# Antibody substitutions against a nuclear transport factor 2 family protein

The target was a nuclear transport factor 2 family protein: MKTVEAARRWRDTWLRAWPAQDVDALRSLYGEHAVFRSHPFREPRLGPDGAAGYASWAFASEEAPAECRFAEPIVDGDRATCEYWAVVRSGGSEQTIAGVSVIHVDDEGLVAFQRDYWAVEVGRRDPSDDWGR

The starting Fv, with its heavy chain (HC) and light chain (LC) each numbered sequentially, was: VH: EVQLVESGGGLVQPGGSLRLSCATSGYSYVLYIVHWMRQAPGKGLEWVAGINSYRNKTSYADSVKGRFTISVDKSKNTLYLQMNSLRAEDTAVYYCARMPPSPFFGPTDDSGVWGQGTLVTVSS VL: DIQMTQSPSSLSASVGDRVTITCRASQDIFDDLNWYQQKPGKAPKLLIYYGDILNSGVPSRFSGSGSGTDYTLTISSLQPEDFATYYCQQHDSVPKTFGAGTKVEIK

Predicted complex (target, then binder):
């Protein structure tokens, strides 16, 4: 599978699965030896079950379906990046996450490595007009 | 400024029932993810039950499962704990608490807030 | 259930001392570890969540560290108002289990 096709599948799956809290769909994106770094300064989670465990934990704090947008992936070799913008309800209030995932895909089109960077703001915020371009 | 206020505690005989309430004072918040904790006199903290009322998910400690029921009345913004078949070991101060913040969201003034508690005494 | 082993059960220290409290989980809890302070007759107060993030309004002398199964609360310079019992809680899995507590007494 070409990297761009794998990255678009990853993005489309996250776009649907995040609001639905579909942990199994997310598990299926990750290779057996995947390294999932949801935070640059914290220990990674490992493999499909590690990624699913992270998603399950993160979704448990969300009180309503997340409102998500994902940009078109930027692809270089076996690597891709994808910006996302989400409004989530947690702790009785809305908060906005603006982030980017960096992924490496293997020869089967599964994620071998994912690294996320994000910023969070209290309240509902719309992205700027240049977001995702 | 958000406060949680428990009520409904008191003295009850073994095998009896009580219903605890937890209301929000201050700004009105919908109670979507909340927990009950308890602390027996002179003892440590114990998690009792949790509810995500939006997703209709409840969870219970094994020690209370089948006897206690957690629920939310969204129209009154009130959390309840129905306690049936009470035992002496259920004697405790009961606290309601908001879910702690996640690592993705900065803390807010009302994240991880606990009420001041209501005492339940189960004694002959 | 995840067991939380907290140590020591109590300690005495002088104002200005560095105090360290540890918490060990029976399995990986992926940093989802809270620290609470409870003063006599009061409700618990959340100090630290997710292992090392300081809650709003908590003095910077409090810090959390650790990962996996081993977590630590540190008070860098103990103050008289820090006399309290401290609890850890894992929040990764139901039931959301607490450690047994550490009573900190000022000499």
């Amino acid at each position: 599978m070409k990297t761009v096709e794998a990255a678009r599948r990853w993005r489309d799956t996250w776009l649907r699965a995040w609001p639905a809290q579909d942990v199994d769909a997310l598990r299926s994106l990750y290779g057996e030896h995947a390294v999932f770094r949801s935070h640059p300064f914290r220990e990674p989670r490992l493999g499909p079950d590690g990624a699913a465990g992270y998603a399950s934990w993160a979704f448990a704090s969300e009180e309503a379906p997340a409102e998500c947008r994902f940009a078109e992936p930027i692809v270089d070799g076996d690597r891709a990046t994808c910006e996302y913008w989400a409004v989530v309800r947690s702790g009785g209030s809305e908060q906005t996450i603006a982030g980017v995932s960096v992924i490496h895909v293997d020869d089967e089109g599964l994620v071998a490595f994912q690294r996320d960077y994000w910023a969070v703001e209290v309240g509902r915020r719309d992205p700027s007009d240049d977001w995702g371009r | 400024e958000v406060q949680l206020v428990e009520s409904g505690g008191g003295l009850v005989q073994p095998g009896g029932s009580l219903r605890l309430s937890c209301a929000t004072s201050g700004y009105s918040y919908v109670l979507y993810i909340v927990h009950w904790m308890r602390q027996a006199p002179g003892k440590g903290l114990e998690w009792v039950a949790g509810i995500n009322s939006y997703r209709n998910k409840t969870s219970y400690a094994d020690s209370v499962k089948g006897r206690f029921t957690i629920s939310v009345d969204k129209s009154k913004n009130t959390l309840y704990l129905q306690m049936n078949s009470l035992r002496a070991e259920d004697t405790a101060v009961y606290y309601c608490a908001r879910m702690p913040p996640s690592p993705f969201f900065g803390p807010t003034d009302d994240s991880g807030v606990w009420g001041q508690g209501t005492l339940v005494t189960v004694s002959s | 259930d995840i067991q939380m082993t907290q140590s020591p059960s109590s300690l005495s220290a002088s104002v200005g001392d560095r105090v360290t409290i540890t918490c060990r989980a029976s399995q990986d809890i992926f940093d989802d570890l809270n620290w609470y302070q409870q003063k006599p007759g009061k409700a618990p107060k959340l100090l630290i969540y997710y292992g090392d993030i300081l809650n709003s309004g908590v003095p910077s002398r409090f810090s959390g560290s650790g990962s996996g199964t081993d977590y630590t609360l540190t008070i860098s310079s103990l103050q008289p108002e820090d006399f309290a019992t401290y609890y850890c809680q894992q929040h990764d899995s139901v039931p959301k289990t607490f450690g047994a507590g550490t009573k900190v007494e000022i000499k």

All structures and binding effects described here were computed, not measured.

## The target's strands and flanking loops

Round 1 put isoleucine in place of HC Gly106, in CDR-H3. The predicted effect on target engagement was an improvement over the starting design. Glycine had only grazed target Gln95, whereas isoleucine hydrogen-bonded to it through the backbone and packed against target Val120 and Val122. An aliphatic side chain probably suited these hydrophobic strand residues. This variant became the reference, the best design so far, on which the next substitution was made.

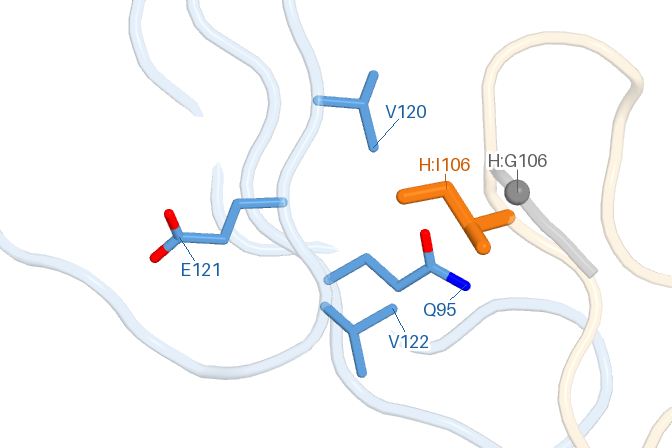
Isoleucine (orange) in place of HC Gly106 (gray), with target Gln95, Val120, Glu121 and Val122 (blue). Here and below, any dashes link polar atoms that lie close in one sampled model; the description keeps to bonds found in a majority of the models.

Following the substitution of alanine for HC Ser53 in round 2, the modelled complex was about equally stable. Neither residue at this CDR-H2 position made a lasting target contact, so the hydroxyl seemed to matter little. The reference kept serine.

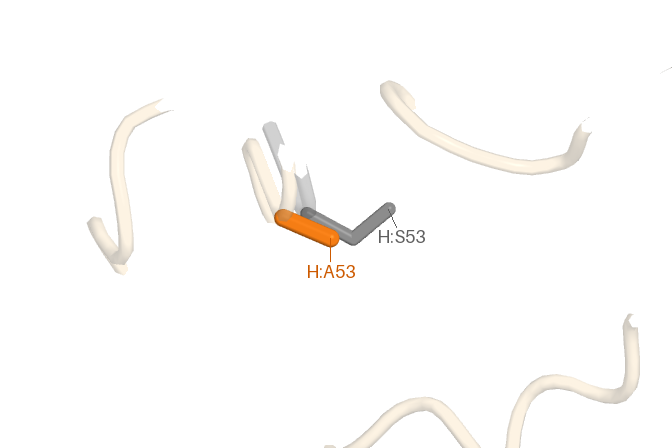
Alanine in place of HC Ser53, with no target residue near enough to draw.

Round 3 tried serine in place of LC Phe30, in CDR-L1, and the binder was predicted to bind about equally well. The ring had rested against target Arg45, while serine formed no persistent contact. That packing apparently contributed little, and the reference was unchanged.

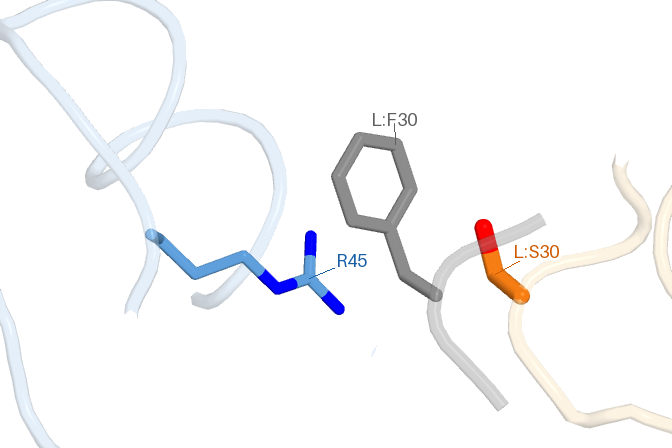
Serine in place of LC Phe30, with target Arg45.

With tyrosine in place of LC Asp32 in round 4, predicted affinity stayed roughly where it was. In the reference, this CDR-L1 aspartate only brushed target Trp57. Tyrosine packed against both Trp57 and target Arg45 and hydrogen-bonded to the arginine. The added contacts brought no clear benefit, so aspartate stayed.

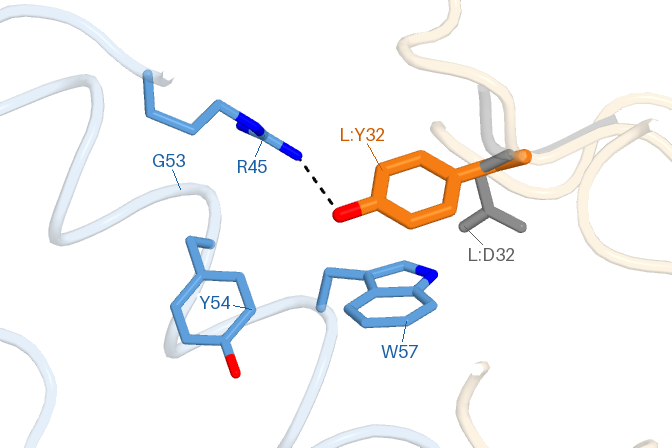
Tyrosine in place of LC Asp32, with target Arg45, Gly53, Tyr54 and Trp57.

The round 5 variant, with aspartate in place of HC Tyr32 in CDR-H1, was expected to bind less tightly than the reference. Tyrosine had packed against target Glu63. Aspartate kept that contact and gained a salt bridge to target Arg89, but it set a negative charge beside the glutamate. Repulsion may have outweighed the new bridge, and the substitution was dropped.

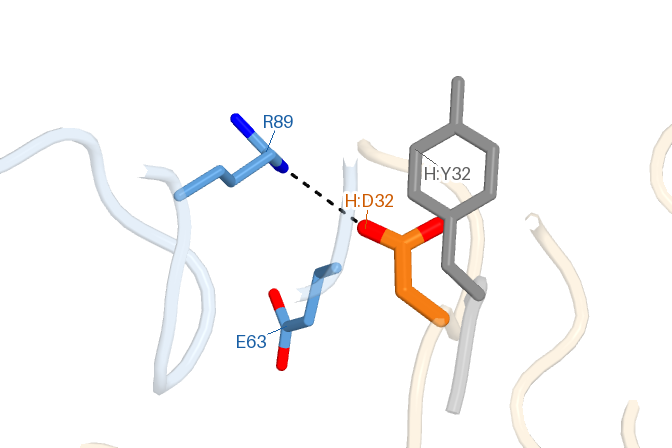
Aspartate in place of HC Tyr32, with target Glu63 and Arg89.

## CDR-H3 between the target's helix and strands

Round 6 combined phenylalanine in place of HC Pro101 with two CDR-L2 substitutions, isoleucine in place of LC Tyr50 and serine in place of LC Asp52. Predicted engagement was reduced. Proline had packed against target Ser90 and Gly91, whereas phenylalanine merely skimmed target Trp57 and Ser61. Isoleucine preserved the tyrosine's packing on target Arg42 and Trp57, but serine gave up the salt bridge to Arg42. Either loss could have contributed, and none of the three was kept.

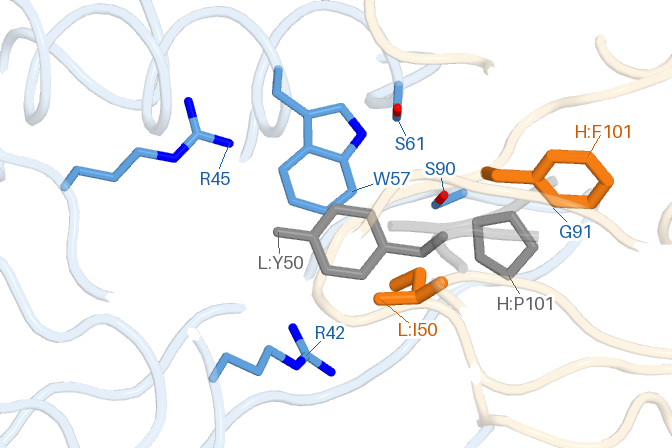
Isoleucine in place of LC Tyr50 and phenylalanine in place of HC Pro101, with target Arg42, Arg45, Trp57, Ser61, Ser90 and Gly91.

After round 7 put leucine in place of HC Ile106, the complex was predicted to be about as stable as before. Leucine reproduced the backbone hydrogen bond to target Gln95 and the packing on target Val120 and Val122. Aliphatic bulk therefore seemed more important than the branching pattern. Isoleucine remained in the reference.

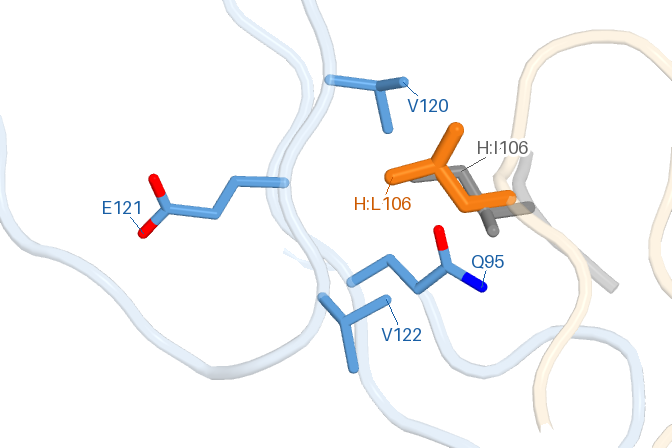
Leucine in place of HC Ile106, with target Gln95, Val120, Glu121 and Val122.

When round 8 placed histidine alone at HC Pro101, the binder was predicted to bind better. Where proline had lain against target Ser90 and Gly91, histidine packed against Trp57, Ala60 and Ser61 of the target helix. It hydrogen-bonded to Trp57, including that residue's backbone, and its own backbone bonded to Ser90. A ring able both to pack and to hydrogen-bond plausibly suited this partly polar surface. The variant became the reference.

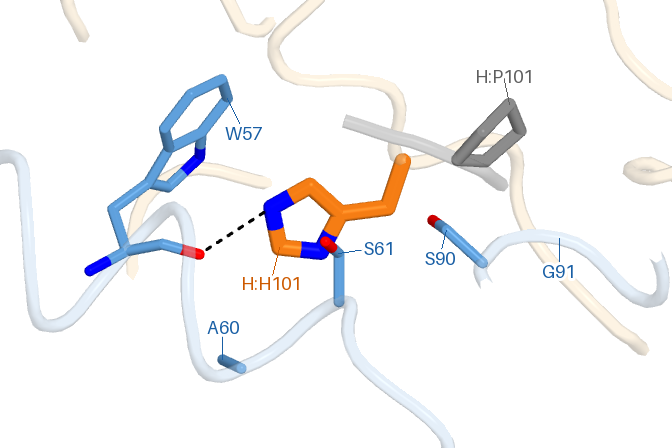
Histidine in place of HC Pro101, with target Trp57, Ala60, Ser61, Ser90 and Gly91.

With isoleucine in place of HC Pro103 in round 9, predicted affinity fell. Both residues packed against target Trp57 and Ala58, but nearby HC His101 lost its packing on target Ala60 and some of its hydrogen bonding. Proline restricts the backbone and may have held the loop in a favorable shape. It was retained.

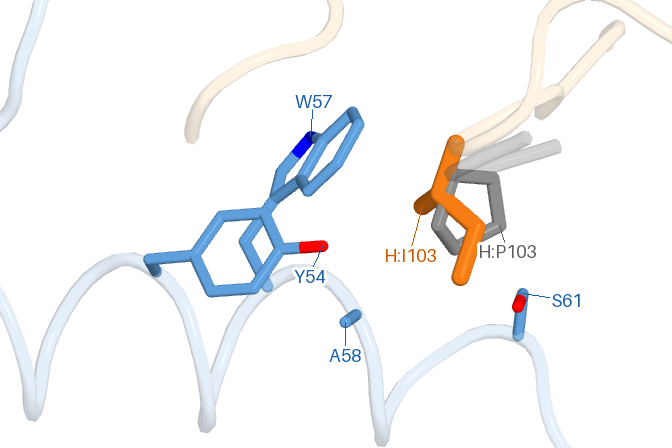
Isoleucine in place of HC Pro103, with target Tyr54, Trp57, Ala58 and Ser61.

## The loop bearing target Arg42 and Arg45

The round 10 variant, with glutamate in place of LC Asp92 in CDR-L3, was expected to bind more tightly. Aspartate had scarcely reached target Arg45 and Trp57, while glutamate formed a salt bridge with Arg45. The extra methylene probably brought the same charge within range. Although HC His101 lost one hydrogen bond to Trp57, this became the reference.

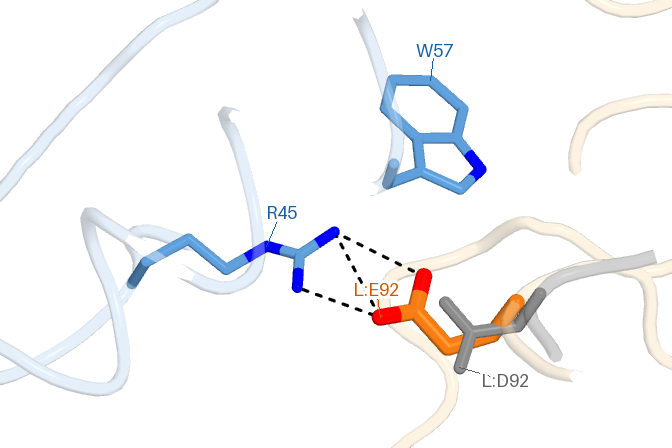
Glutamate in place of LC Asp92, with target Arg45 and Trp57.

Round 11 put aspartate in place of LC Ile53, in CDR-L2, and predicted engagement was greatly reduced. Both residues made only marginal contact with target Arg42, and the new acid formed no salt bridge. Elsewhere, HC Phe105 lost its packing on target His39 and Arg42, but the local contacts did not explain so large a drop. Isoleucine stayed.

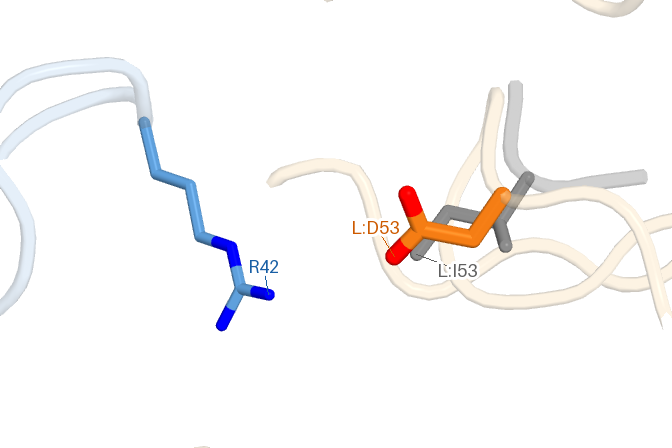
Aspartate in place of LC Ile53, with target Arg42.

Round 12 introduced isoleucine in place of HC Leu31, leucine in place of HC Tyr32 and glutamate in place of LC Asp31. The resulting complex was predicted to be more stable. HC position 31 had no lasting target contact before or after, and HC Leu32 packed against target Glu63 as tyrosine had. LC Glu31, in CDR-L1, kept the salt bridge to target Arg42 and added a hydrogen bond to the backbone of target Glu43, though it still lay near that residue's negative charge. Its longer reach may have helped, but no substitution was tested alone. All three entered the reference.

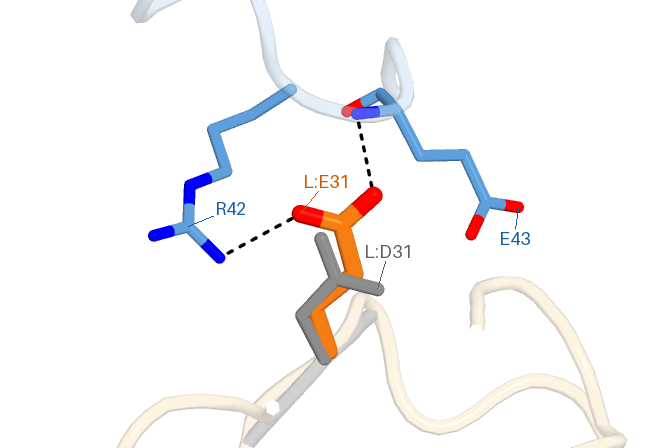
Glutamate in place of LC Asp31, with target Arg42 and Glu43.

## The target helix and the loop after it

Round 13 tried phenylalanine in place of HC Asn52, in CDR-H2, and the binder was predicted to bind worse. Asparagine had hydrogen-bonded to the backbone of target Ala60. The nonpolar ring could not do so and hardly met Ala60, which suggested that a small polar group fitted better. Asparagine was kept.

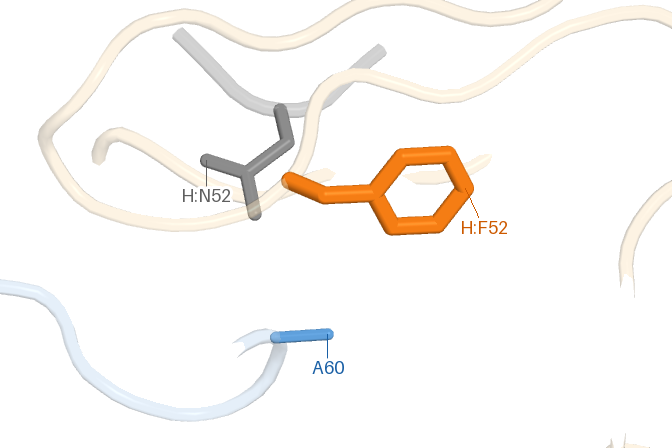
Phenylalanine in place of HC Asn52, with target Ala60.

In round 14, with valine in place of HC Ile33, glycine in place of HC Ser102 and serine in place of HC Pro103, predicted affinity fell sharply. No reliable binding arrangement emerged, so the new contacts could not be read. In the reference, HC Ile33 had packed against target Ser61 and Glu63, HC Pro103 had packed against target Trp57 and Ala58, and HC Ser102 had made only faint contact. Less packing and a more flexible CDR-H3 were possible causes. The set was discarded.

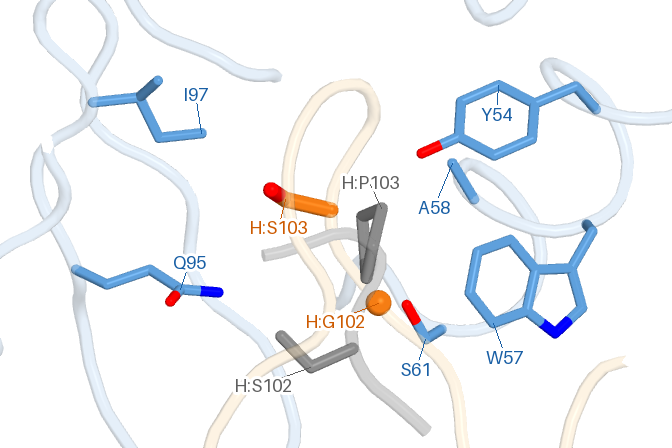
Serine in place of HC Pro103 and glycine in place of HC Ser102, with target Tyr54, Trp57, Ala58, Ser61, Gln95 and Ile97.

The round 15 variant carried phenylalanine in place of HC Tyr54, aspartate in place of HC Ser102 and aspartate in place of LC Glu31. It was expected to bind less tightly. Phenylalanine preserved the packing along target Glu62 to Pro65, and HC Asp102 gained a hydrogen bond to target Gln95. LC Asp31 kept the bridge to target Arg42 but lost the bond to the target Glu43 backbone. That loss was consistent with a preference for glutamate, without proving one. The reference stood.

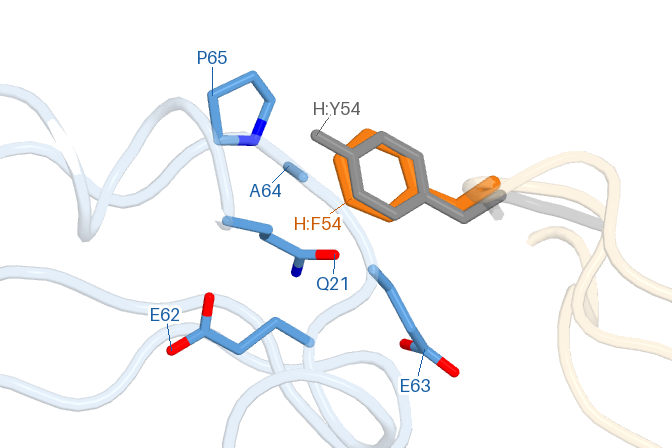
Phenylalanine in place of HC Tyr54, with target Gln21, Glu62, Glu63, Ala64 and Pro65.

Round 16 put isoleucine in place of HC Tyr54, in CDR-H2, and predicted engagement was reduced. Tyrosine had spanned target Glu62 to Pro65, whereas isoleucine reached only Glu63 and Ala64. A broad ring probably covered this loop better, and tyrosine was retained.

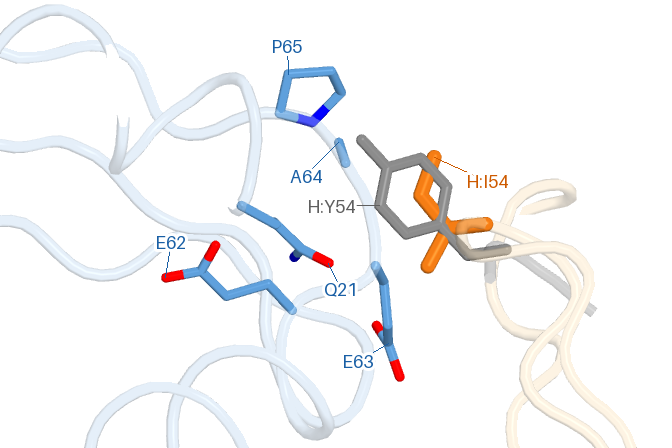
Isoleucine in place of HC Tyr54, with target Gln21, Glu62, Glu63, Ala64 and Pro65.

## What the target wants from a binder

The best design came from round 12 and carried HC Ile31, Leu32, His101 and Ile106 with LC Glu31 and Glu92. Its interface was modelled with confidence, and it was predicted to bind far better than the starting design.

Its sequence was: VH: EVQLVESGGGLVQPGGSLRLSCATSGYSYVILIVHWMRQAPGKGLEWVAGINSYRNKTSYADSVKGRFTISVDKSKNTLYLQMNSLRAEDTAVYYCARMPHSPFFIPTDDSGVWGQGTLVTVSS VL: DIQMTQSPSSLSASVGDRVTITCRASQDIFEDLNWYQQKPGKAPKLLIYYGDILNSGVPSRFSGSGSGTDYTLTISSLQPEDFATYYCQQHESVPKTFGAGTKVEIK

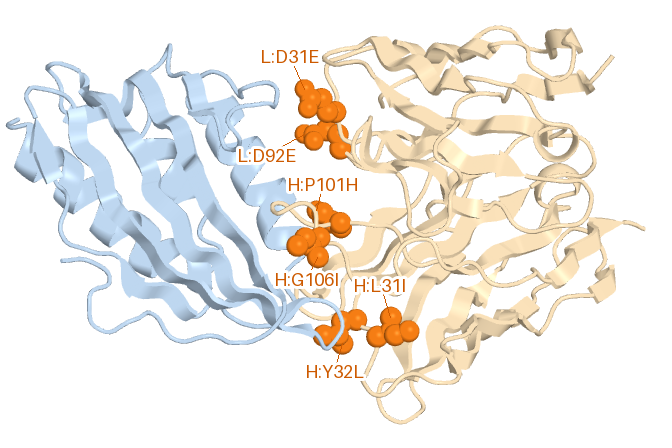
The final complex, with the target in pale blue, the binder in pale orange and the substituted side chains as orange spheres.

The predictions favored hydrophobic residues against the target's strands, with isoleucine or leucine at HC 106 near target Val120. HC Phe104 and Phe105 were never varied, but both packed against target Trp118 in the final model. Along the helix bearing target Trp57, the predictions favored histidine at HC 101, proline at HC 103 and a hydrogen-bonding asparagine at HC 52. The following target loop suited a broad ring at HC 54 and an uncharged residue at HC 32.

Around target Arg42 and Arg45, the models favored acids able to reach their partners: glutamate at LC 92 and, less certainly, glutamate at LC 31 and aspartate at LC 52. They disfavored aspartate at HC 32, beside target Glu63, and at LC 53, where it formed no salt bridge. Replacing HC Pro103 or Asn52 with a bulky hydrophobic residue was also predicted to weaken binding.